# Binding a putative pre-16S rRNA nuclease: a side chain walkthrough

The most distinctive residue in this site is an aspartate on one of the target's strands, a negative charge beside a largely nonpolar helical surface. The target is a putative pre-16S rRNA nuclease from Pseudomonadota, possibly a single domain of it, and the binder is a 63-residue helical minibinder. Every structure and binding outcome here is a computer prediction, and none has been measured in an assay.

Target sequence: MNDHTCTYLAFDYGEKYIGVAVGSSHSRLAEPVTTLRGSAKNPDWVRISRLLEEWRPDALVVGLPLNMDGSDNPMTRAARAFGQSLKERYNLPLHMVDERLSTLAARDILNEAGVPMRRHKSRLDQVAAQTILQAFLNELPGETP

Starting binder: SMREEIEQKVVEARDIAENAPDDPVLRARAMELLLQIYILLKHHPDDPAYQEAMRIMDEIFGQ

Modelled complex:
């Protein structure tokens, strides 16, 4: 089935920066793309639209930054609002991914890609988006029954 | 608990920073631990575990 290959564009939402990663259901590997400046109050929709034109994703992924006990905080609500704005603007499927599920995926990314970590926040945010997307890709069904 | 897991990661990363900051295998392990803490706590900048993880990152990788 040729429609089982989906491209995903993932966002790690933050107050000043939004990390971006891309991946596919075929490779099941997430790659960092870029970091966008801006927040839910003033997202850079021009650059987001250009990313969608470049990558032509079939679905979007947004990290859900819950508290450690699973409760909401203001960032959780802002991330949901950002996700809703993406869905309304681009009419694509949206997946919210619990960021607490990404810790094992972080190990996988570092072991496979050898991603150089630096203190620069833009790189950390891209890798965080990569890790969120990797957790999502790891949970996709592996085969059709 | 997740709080206990985060605290254990901080302790392990601190131990690497103090005792073997130049060992390439342990540096990779420290980076893994620090990234996991960053993802979980980057929206909680006042959390002592976040603050300590960022200090460790600067000590091992910022020079």
């Amino acid at each position: 089935m040729n429609d089982h290959t989906c491209t995903y564009l993932a966002f790690d939402y933050g107050e000043k920066y939004i990390g971006v990663a891309v991946g596919s259901s075929h490779s099941r590997l997430a790659e960092p793309v870029t970091t966008l400046r801006g927040s839910a109050k003033n997202p850079d929709w021009v650059r987001i639209s250009r990313l969608l034109e470049e990558w032509r994703p079939d679905a979007l992924v947004v990290g859900l930054p819950l508290n450690m006990d699973g409760s909401d905080n203001p960032m959780t609500r802002a991330a949901r609002a950002f996700g809703q704005s993406l869905k309304e603007r681009y009419n694509l499927p949206l997946h919210m991914v619990d960021e607490r599920l990404s810790t094992l995926a972080a190990r996988d990314i570092l072991n496979e890609a050898g991603v150089p970590m630096r203190r620069h926040k833009s790189r950390l945010d891209q890798v965080a988006a990569q890790t969120i997307l990797q957790a999502f890709l790891n949970e996709l069904p592996g085969e059709t029954p | 608990s997740m709080r206990e897991e985060i605290e254990q990661k901080v302790v392990e990363a601190r131990d690497i920073a103090e005792n073997a900051p130049d060992d390439p295998v342990l540096r990779a392990r420290a980076m893994e631990l620090l990234l996991q803490i960053y993802i979980l706590l980057k929206h909680h900048p006042d959390d002592p575990a976040y603050q300590e993880a960022m200090r460790i990152m600067d000590e091992i990788f910022g020079q």

That aspartate is D12, and it forms a salt bridge with binder K42. The binder's second helix supplies most of the starting contacts. All substitutions are in the binder, and each mutant is built from and compared with the parent, meaning the best design so far.

## The second helix and its surroundings

L41N replaces a leucine that rests against target M68. The predicted interface is likely worse than the parent's. The mutant has no reliable bound pose, but a small polar amide is plausibly a poor substitute for leucine beside a methionine.

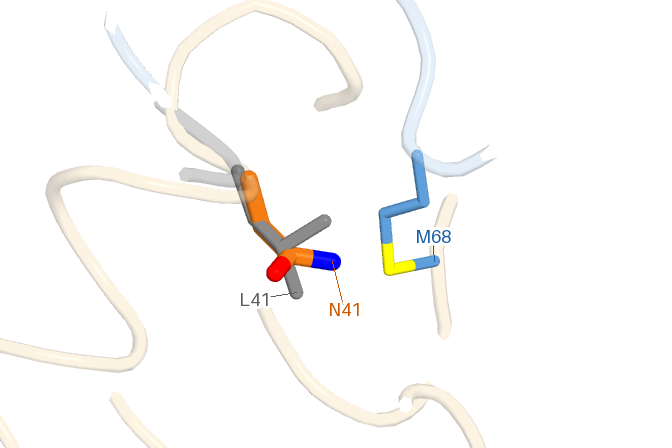
L41N near target M68, with the old side chain in gray, the new one in orange and the target's residues in blue. Each close-up shows one of several predicted models, with close polar atoms joined by dashes; the text follows the consensus of the predictions, so the two can differ.

R29E, Q36E and H44S come together. Binder R29 sits near the like charge of target R107, Q36 touches T103 and hydrogen bonds to its backbone, and H44 grazes N67 and N73. Honestly, this mutant looks like a step backward in the prediction. Its placement is uncertain. Reversing the charge at 29 sounds helpful, but glutamate at 36 cannot donate a hydrogen bond as glutamine can, which may outweigh any benefit.

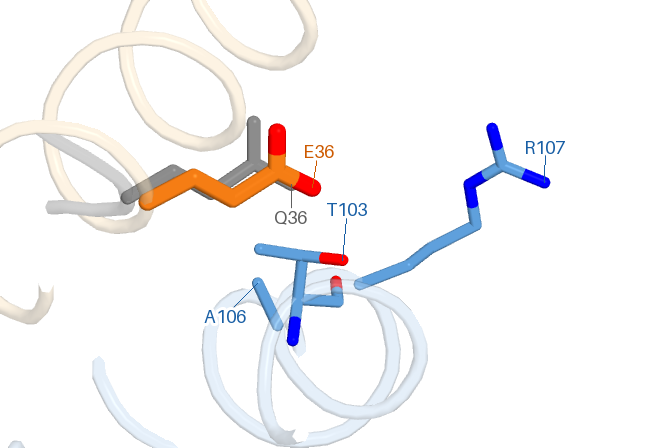
Q36E with target T103, A106 and R107.

M31I, I39T and L40Q alter the helix's nonpolar face. Binder M31 contacts target L110 and M117, I39 contacts E99, A128 and T131, and L40 lies against R100 and T103. With these substitutions, predicted binding weakens. No dependable pose emerges. Making two packing residues polar probably hurts, though the three effects cannot be separated.

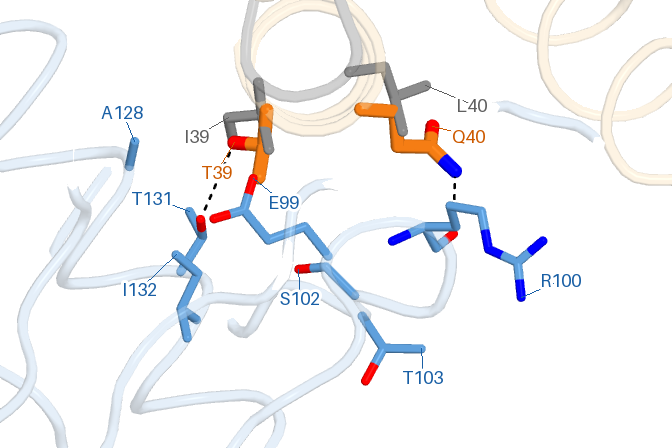
I39T and L40Q with target E99, R100, T103, A128 and T131.

R29E, Y50F and D58T combine the charge reversal near target R107 with changes at two third-helix residues that have no consistent target contact. Judged against the parent, the modelled hold is looser. The binding mode is unresolved, and the contacts offer no explanation. Both mutants carrying R29E lose ground, but neither tests it alone.

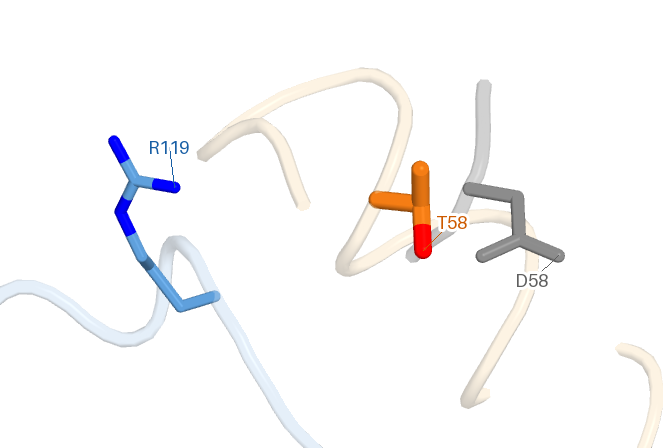
D58T with target R119.

D58Q changes only that aspartate, which has no lasting partner on the target. Next to the parent, this mutant is predicted to bind worse. Again there is no trustworthy pose. Binder D58 may help through the fold or overall charge, but that is a guess.

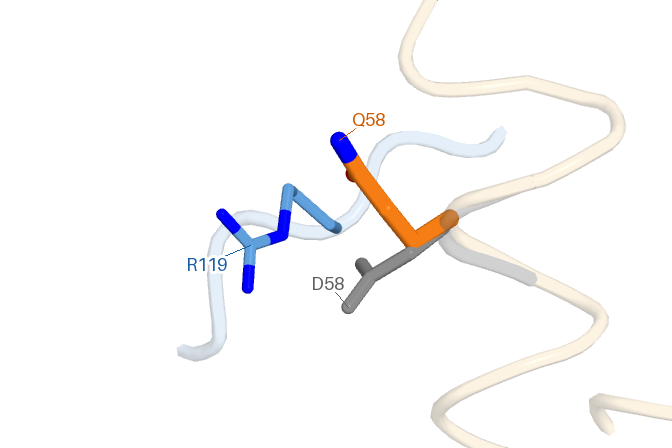
D58Q near target R119, with the mutant laid onto the parent's pose.

I39F puts an aromatic ring in place of the isoleucine touching target E99, A128 and T131. The predicted interface is likely better than the parent's. F39 meets E99, S102, A128 and I132, and the binder shifts. Binder Y38 gains a hydrogen bond to target D12, M31 reaches V127, L35 trades A106 for A128, R29 moves away from R107, and I6 leaves M68. The larger ring probably fills this patch better and reseats the helix. This mutant becomes the parent.

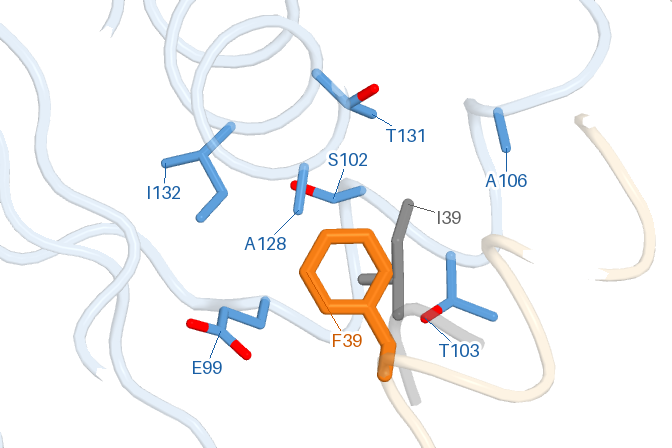
I39F with target E99, S102, A128, T131 and I132.

## The tail and the contacts around target D12

Q63Y changes the binder's last residue, which leans on target K121. Honestly, the modelled mutant looks like a step backward. The tyrosine only brushes S122, R123, L124 and V127, and binder M31 loses its contact with V127. The ring seems to find nowhere to settle in return for what is lost.

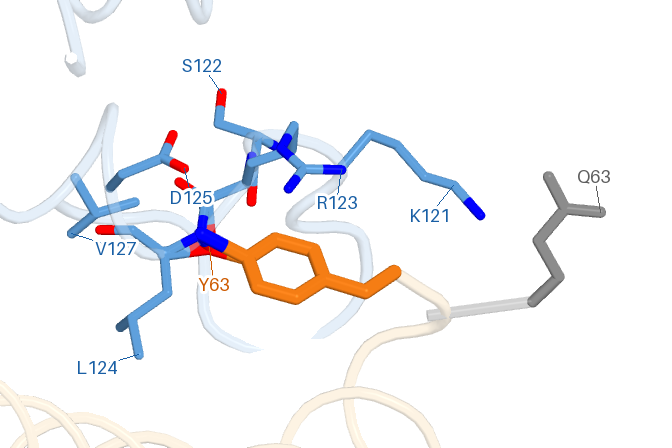
Q63Y with target K121, S122, R123, L124 and V127, with the parent laid onto the new pose.

Next are Y38W, K42I and M57N. Binder Y38 hydrogen bonds to target D12 and packs against L124 and A128. K42 forms salt bridges with D12 and E99 plus a hydrogen bond to the Y13 backbone, while M57 touches L124. With this trio, predicted binding weakens sharply. No convincing pose remains. Losing both the hydroxyl and the positive charge beside D12 is a likely cause, and asparagine may also suit L124 poorly.

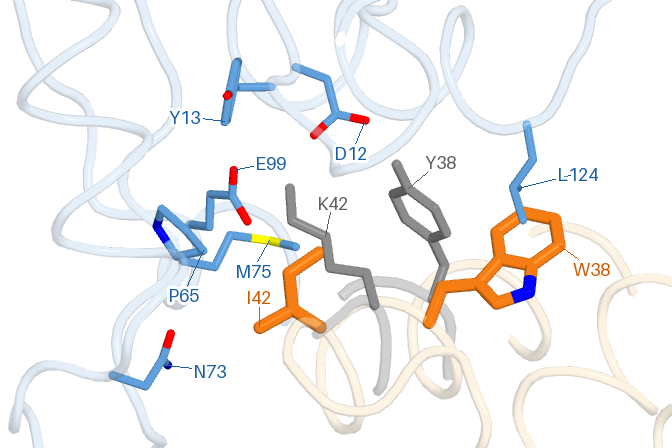
Y38W and K42I with target D12, Y13, E99 and L124, with the mutant laid onto the parent's pose.

L34M, F39E and Q63M replace a leucine that skims target L124, the ring against E99, S102, A128 and I132, and the glutamine on K121. Judged against the parent, the computed hold is much looser. The mutant cannot be placed with confidence. F39E is my main suspect because it would remove packing and put an acid beside target E99, but it is not isolated here.

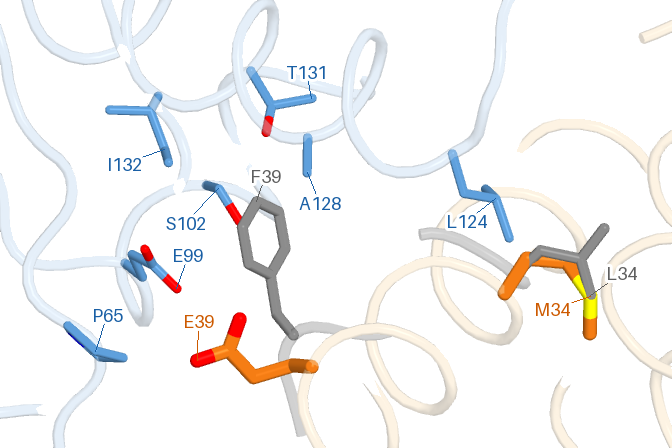
F39E and L34M with target E99, S102, L124, A128 and I132.

A28R, K42R and A53V follow. Binder A28 lightly touches target L110 and M117, K42 bridges D12 and E99 and bonds to the Y13 backbone, and A53 has no regular target contact. Next to the parent, this mutant is predicted to bind far worse. Its pose is undetermined. Arginine keeps the charge at 42 but may not fit where lysine does, and either enlarged alanine could also cause crowding.

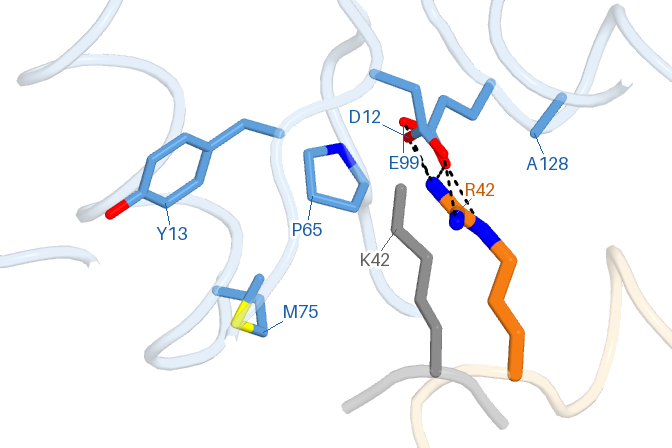
K42R with target D12, Y13 and E99.

Y38I on its own removes the tyrosine that bonds to target D12 and lies against L124 and A128. The predicted interface is likely far worse than the parent's. There is no credible pose to inspect, but this time one position is responsible. Isoleucine lacks the ring's reach and the hydroxyl. Tryptophan, tried earlier, also lacks that hydroxyl, so tyrosine probably matters for both packing and hydrogen bonding.

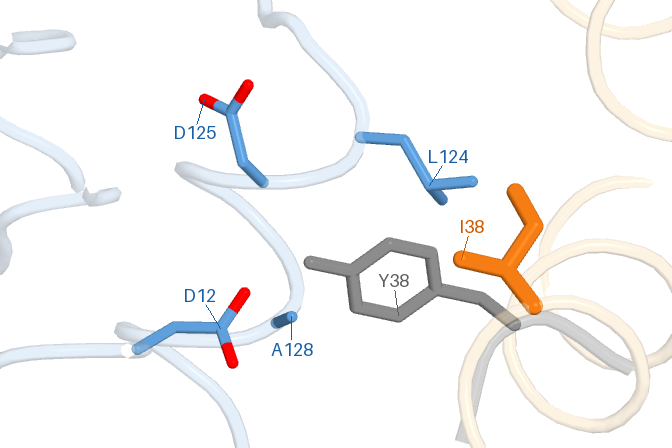
Y38I with target D12, L124, D125 and A128, with the mutant laid onto the parent's pose.

Q36Y enlarges a residue that now makes only glancing contact with target T103. Honestly, it looks like a step backward in the model. Y36 does pack against both M68 and T103, so the contacts do not explain the decline. Touching more of the target is no guarantee of a better prediction.

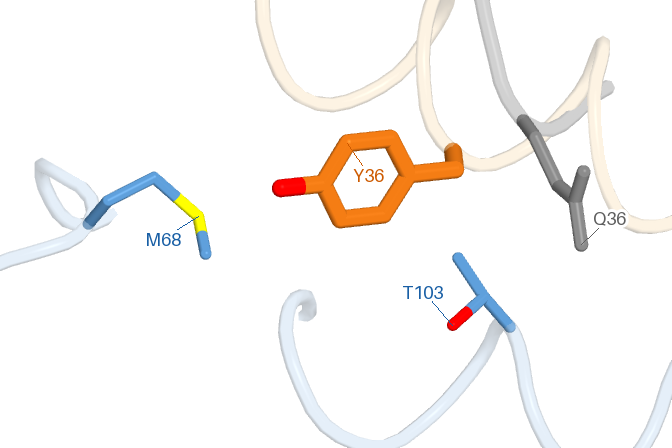
Q36Y with target M68 and T103.

K42M swaps the lysine that engages target D12, E99 and the Y13 backbone for an uncharged chain of similar shape. With K42M, expected binding weakens greatly. No reliable complex is found. Methionine can make neither the salt bridges nor that hydrogen bond. Taken with the isoleucine and arginine mutants, this suggests that the site wants a positive charge, perhaps specifically lysine's compact tip.

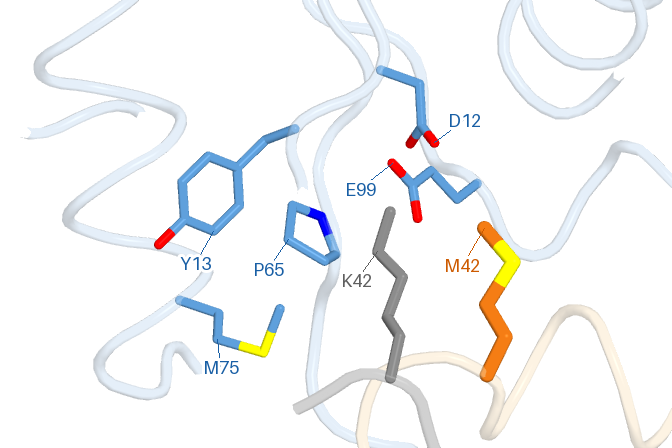
K42M with target D12, Y13 and E99.

## The face against target L124 and V127, and its outskirts

L35I, F39I and M57F arrive together. Binder L35 contacts target L124, V127, A128 and T131, F39 contacts E99, S102, A128 and I132, and M57 rests on L124. Judged against the parent, the predicted hold is much looser. The pose is unclear. F39I undoes the earlier gain, and isoleucine's branch near the backbone may fit poorly at 35. The contribution of M57F cannot be read from this combination.

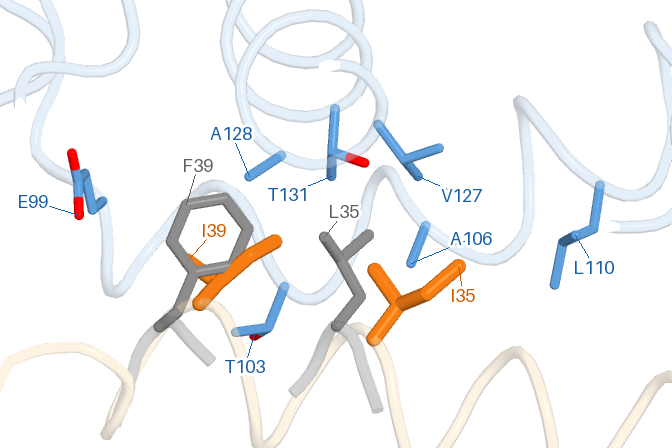
F39I and L35I with target E99, V127, A128 and T131.

M2E, M54K and M57F change a methionine with no persistent target contact in this parent and two that touch target L124. Next to the parent, this mutant is predicted to bind far better. F57 spreads across R123, L124 and V127, K54 only grazes L124, and E2 touches M68. Binder P24 now reaches target A113, and R27 hydrogen bonds to the G114 backbone, while M31 leaves M117 and F39 leaves S102.

The broader packing of F57 is an appealing explanation, but it also appears in the previous mutant, so any benefit would depend on context. The credit belongs to the set, and all three substitutions pass into the new parent.

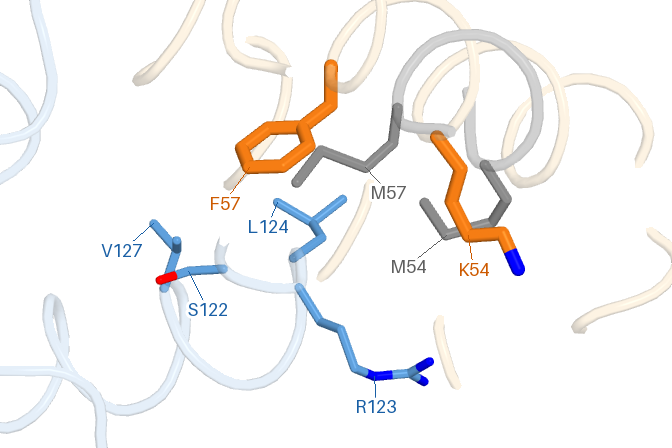
M57F and M54K with target S122, R123, L124 and V127.

P21G replaces a loop proline that has no stable contact with the target. The predicted interface is likely worse than the parent's. Glycine makes no stable contact either. Its flexibility may loosen the loop leading into the second helix, an indirect effect that the contacts cannot confirm.

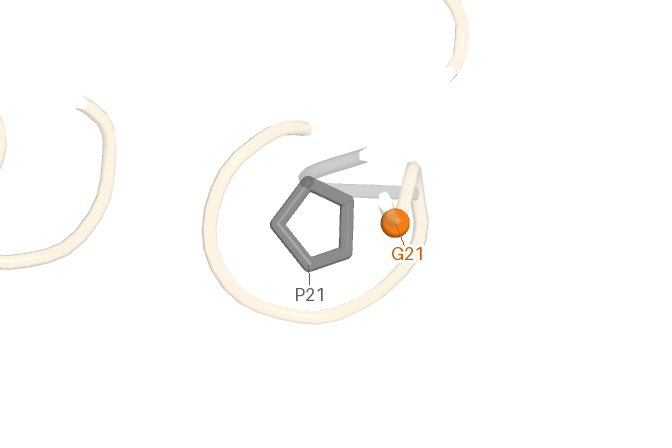
P21G, with the parent laid onto the new pose and no target residue close enough to draw.

L35V, F39Q and F61T replace three nonpolar side chains. Binder L35 touches target T103, V127, A128 and T131, F39 touches E99, T103, A128 and I132, and F61 covers L110 and P116. Honestly, the computed result looks like a step backward. V35 keeps only T131, Q39 hydrogen bonds to S102, and T61 makes no lasting contact. Binder E32 gains target R107 and K42 gains G14 and a backbone hydrogen bond with E15, but P24 and R27 let go of A113 and G114. The new contacts apparently fail to repay the lost packing.

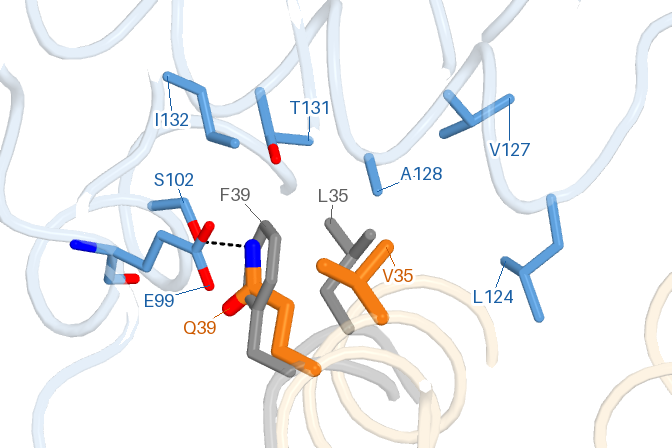
F39Q and L35V with target E99, S102, V127, A128, T131 and I132.

Q8R changes a first-helix glutamine with no sustained target contact. With Q8R, predicted binding holds about steady. The arginine finds no partner either, which probably explains why the added charge matters so little. The parent keeps Q8.

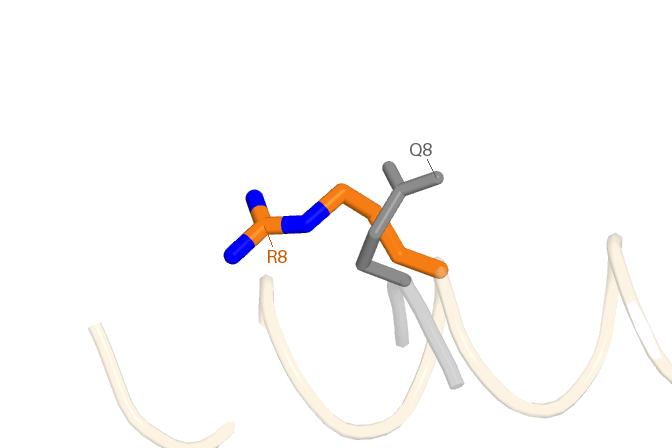
Q8R, with no target residue close enough to draw.

L34V shortens a leucine that has no consistent target contact in this parent. Judged against the parent, the modelled hold is firmer. V34 packs against target L124. Since the smaller residue gains the contact, it may be letting the neighboring side chains settle closer to the target. This substitution is kept.

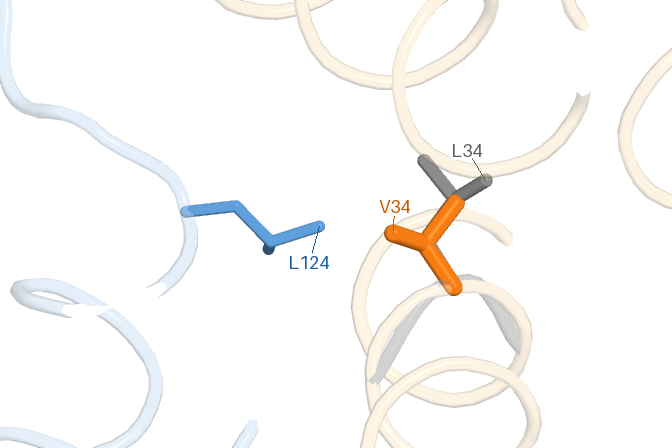
L34V with target L124.

## The assembled interface

The best design overall carries M2E, L34V, I39F, M54K and M57F. It is predicted to bind far better than the starting binder, with a confidently modelled interface.

Final binder: SEREEIEQKVVEARDIAENAPDDPVLRARAMELVLQIYFLLKHHPDDPAYQEAKRIFDEIFGQ

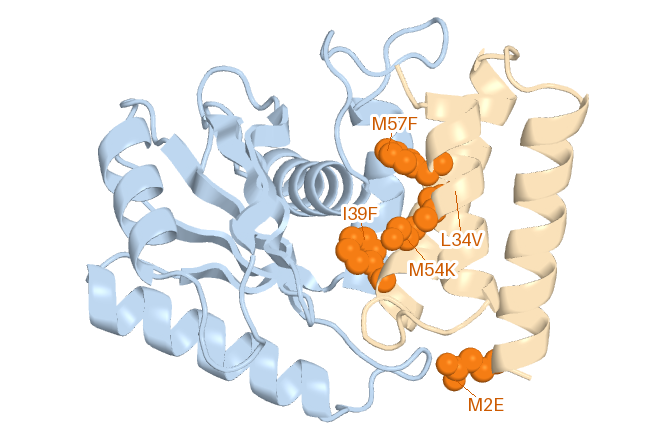
The whole final complex, with the target in pale blue, the binder in pale orange and the side chains that differ from the start as orange spheres.

## What this target wants

The predictions favor a polar anchor beside a closely fitted nonpolar face. The anchor is binder K42, pairing with target D12 and E99 and bonding to the Y13 backbone, together with Y38, which bonds to D12 and packs against L124, D125 and A128. Phenylalanine is favored at binder position 39, against target E99, T103, A128 and I132, and a small valine at 34, against L124. Each of these four preferences is supported by a single substitution.

With less direct evidence, the models favor nonpolar side chains across the rest of the face: binder M31 against target A106, I109, L110 and V127, L35 against V127, A128 and T131, F57 against R123, L124 and V127, and F61 against L110 and P116. F57 is supported only as part of a set with E2 and K54.

The predictions argue against removing the charge at 42 or the tyrosine at 38, placing an acid at 39 beside target E99, and trading nonpolar packing for small or polar side chains. They also disfavor tyrosine at 36 or 63, and they favor leaving binder P21 and D58 alone even though neither steadily touches the target.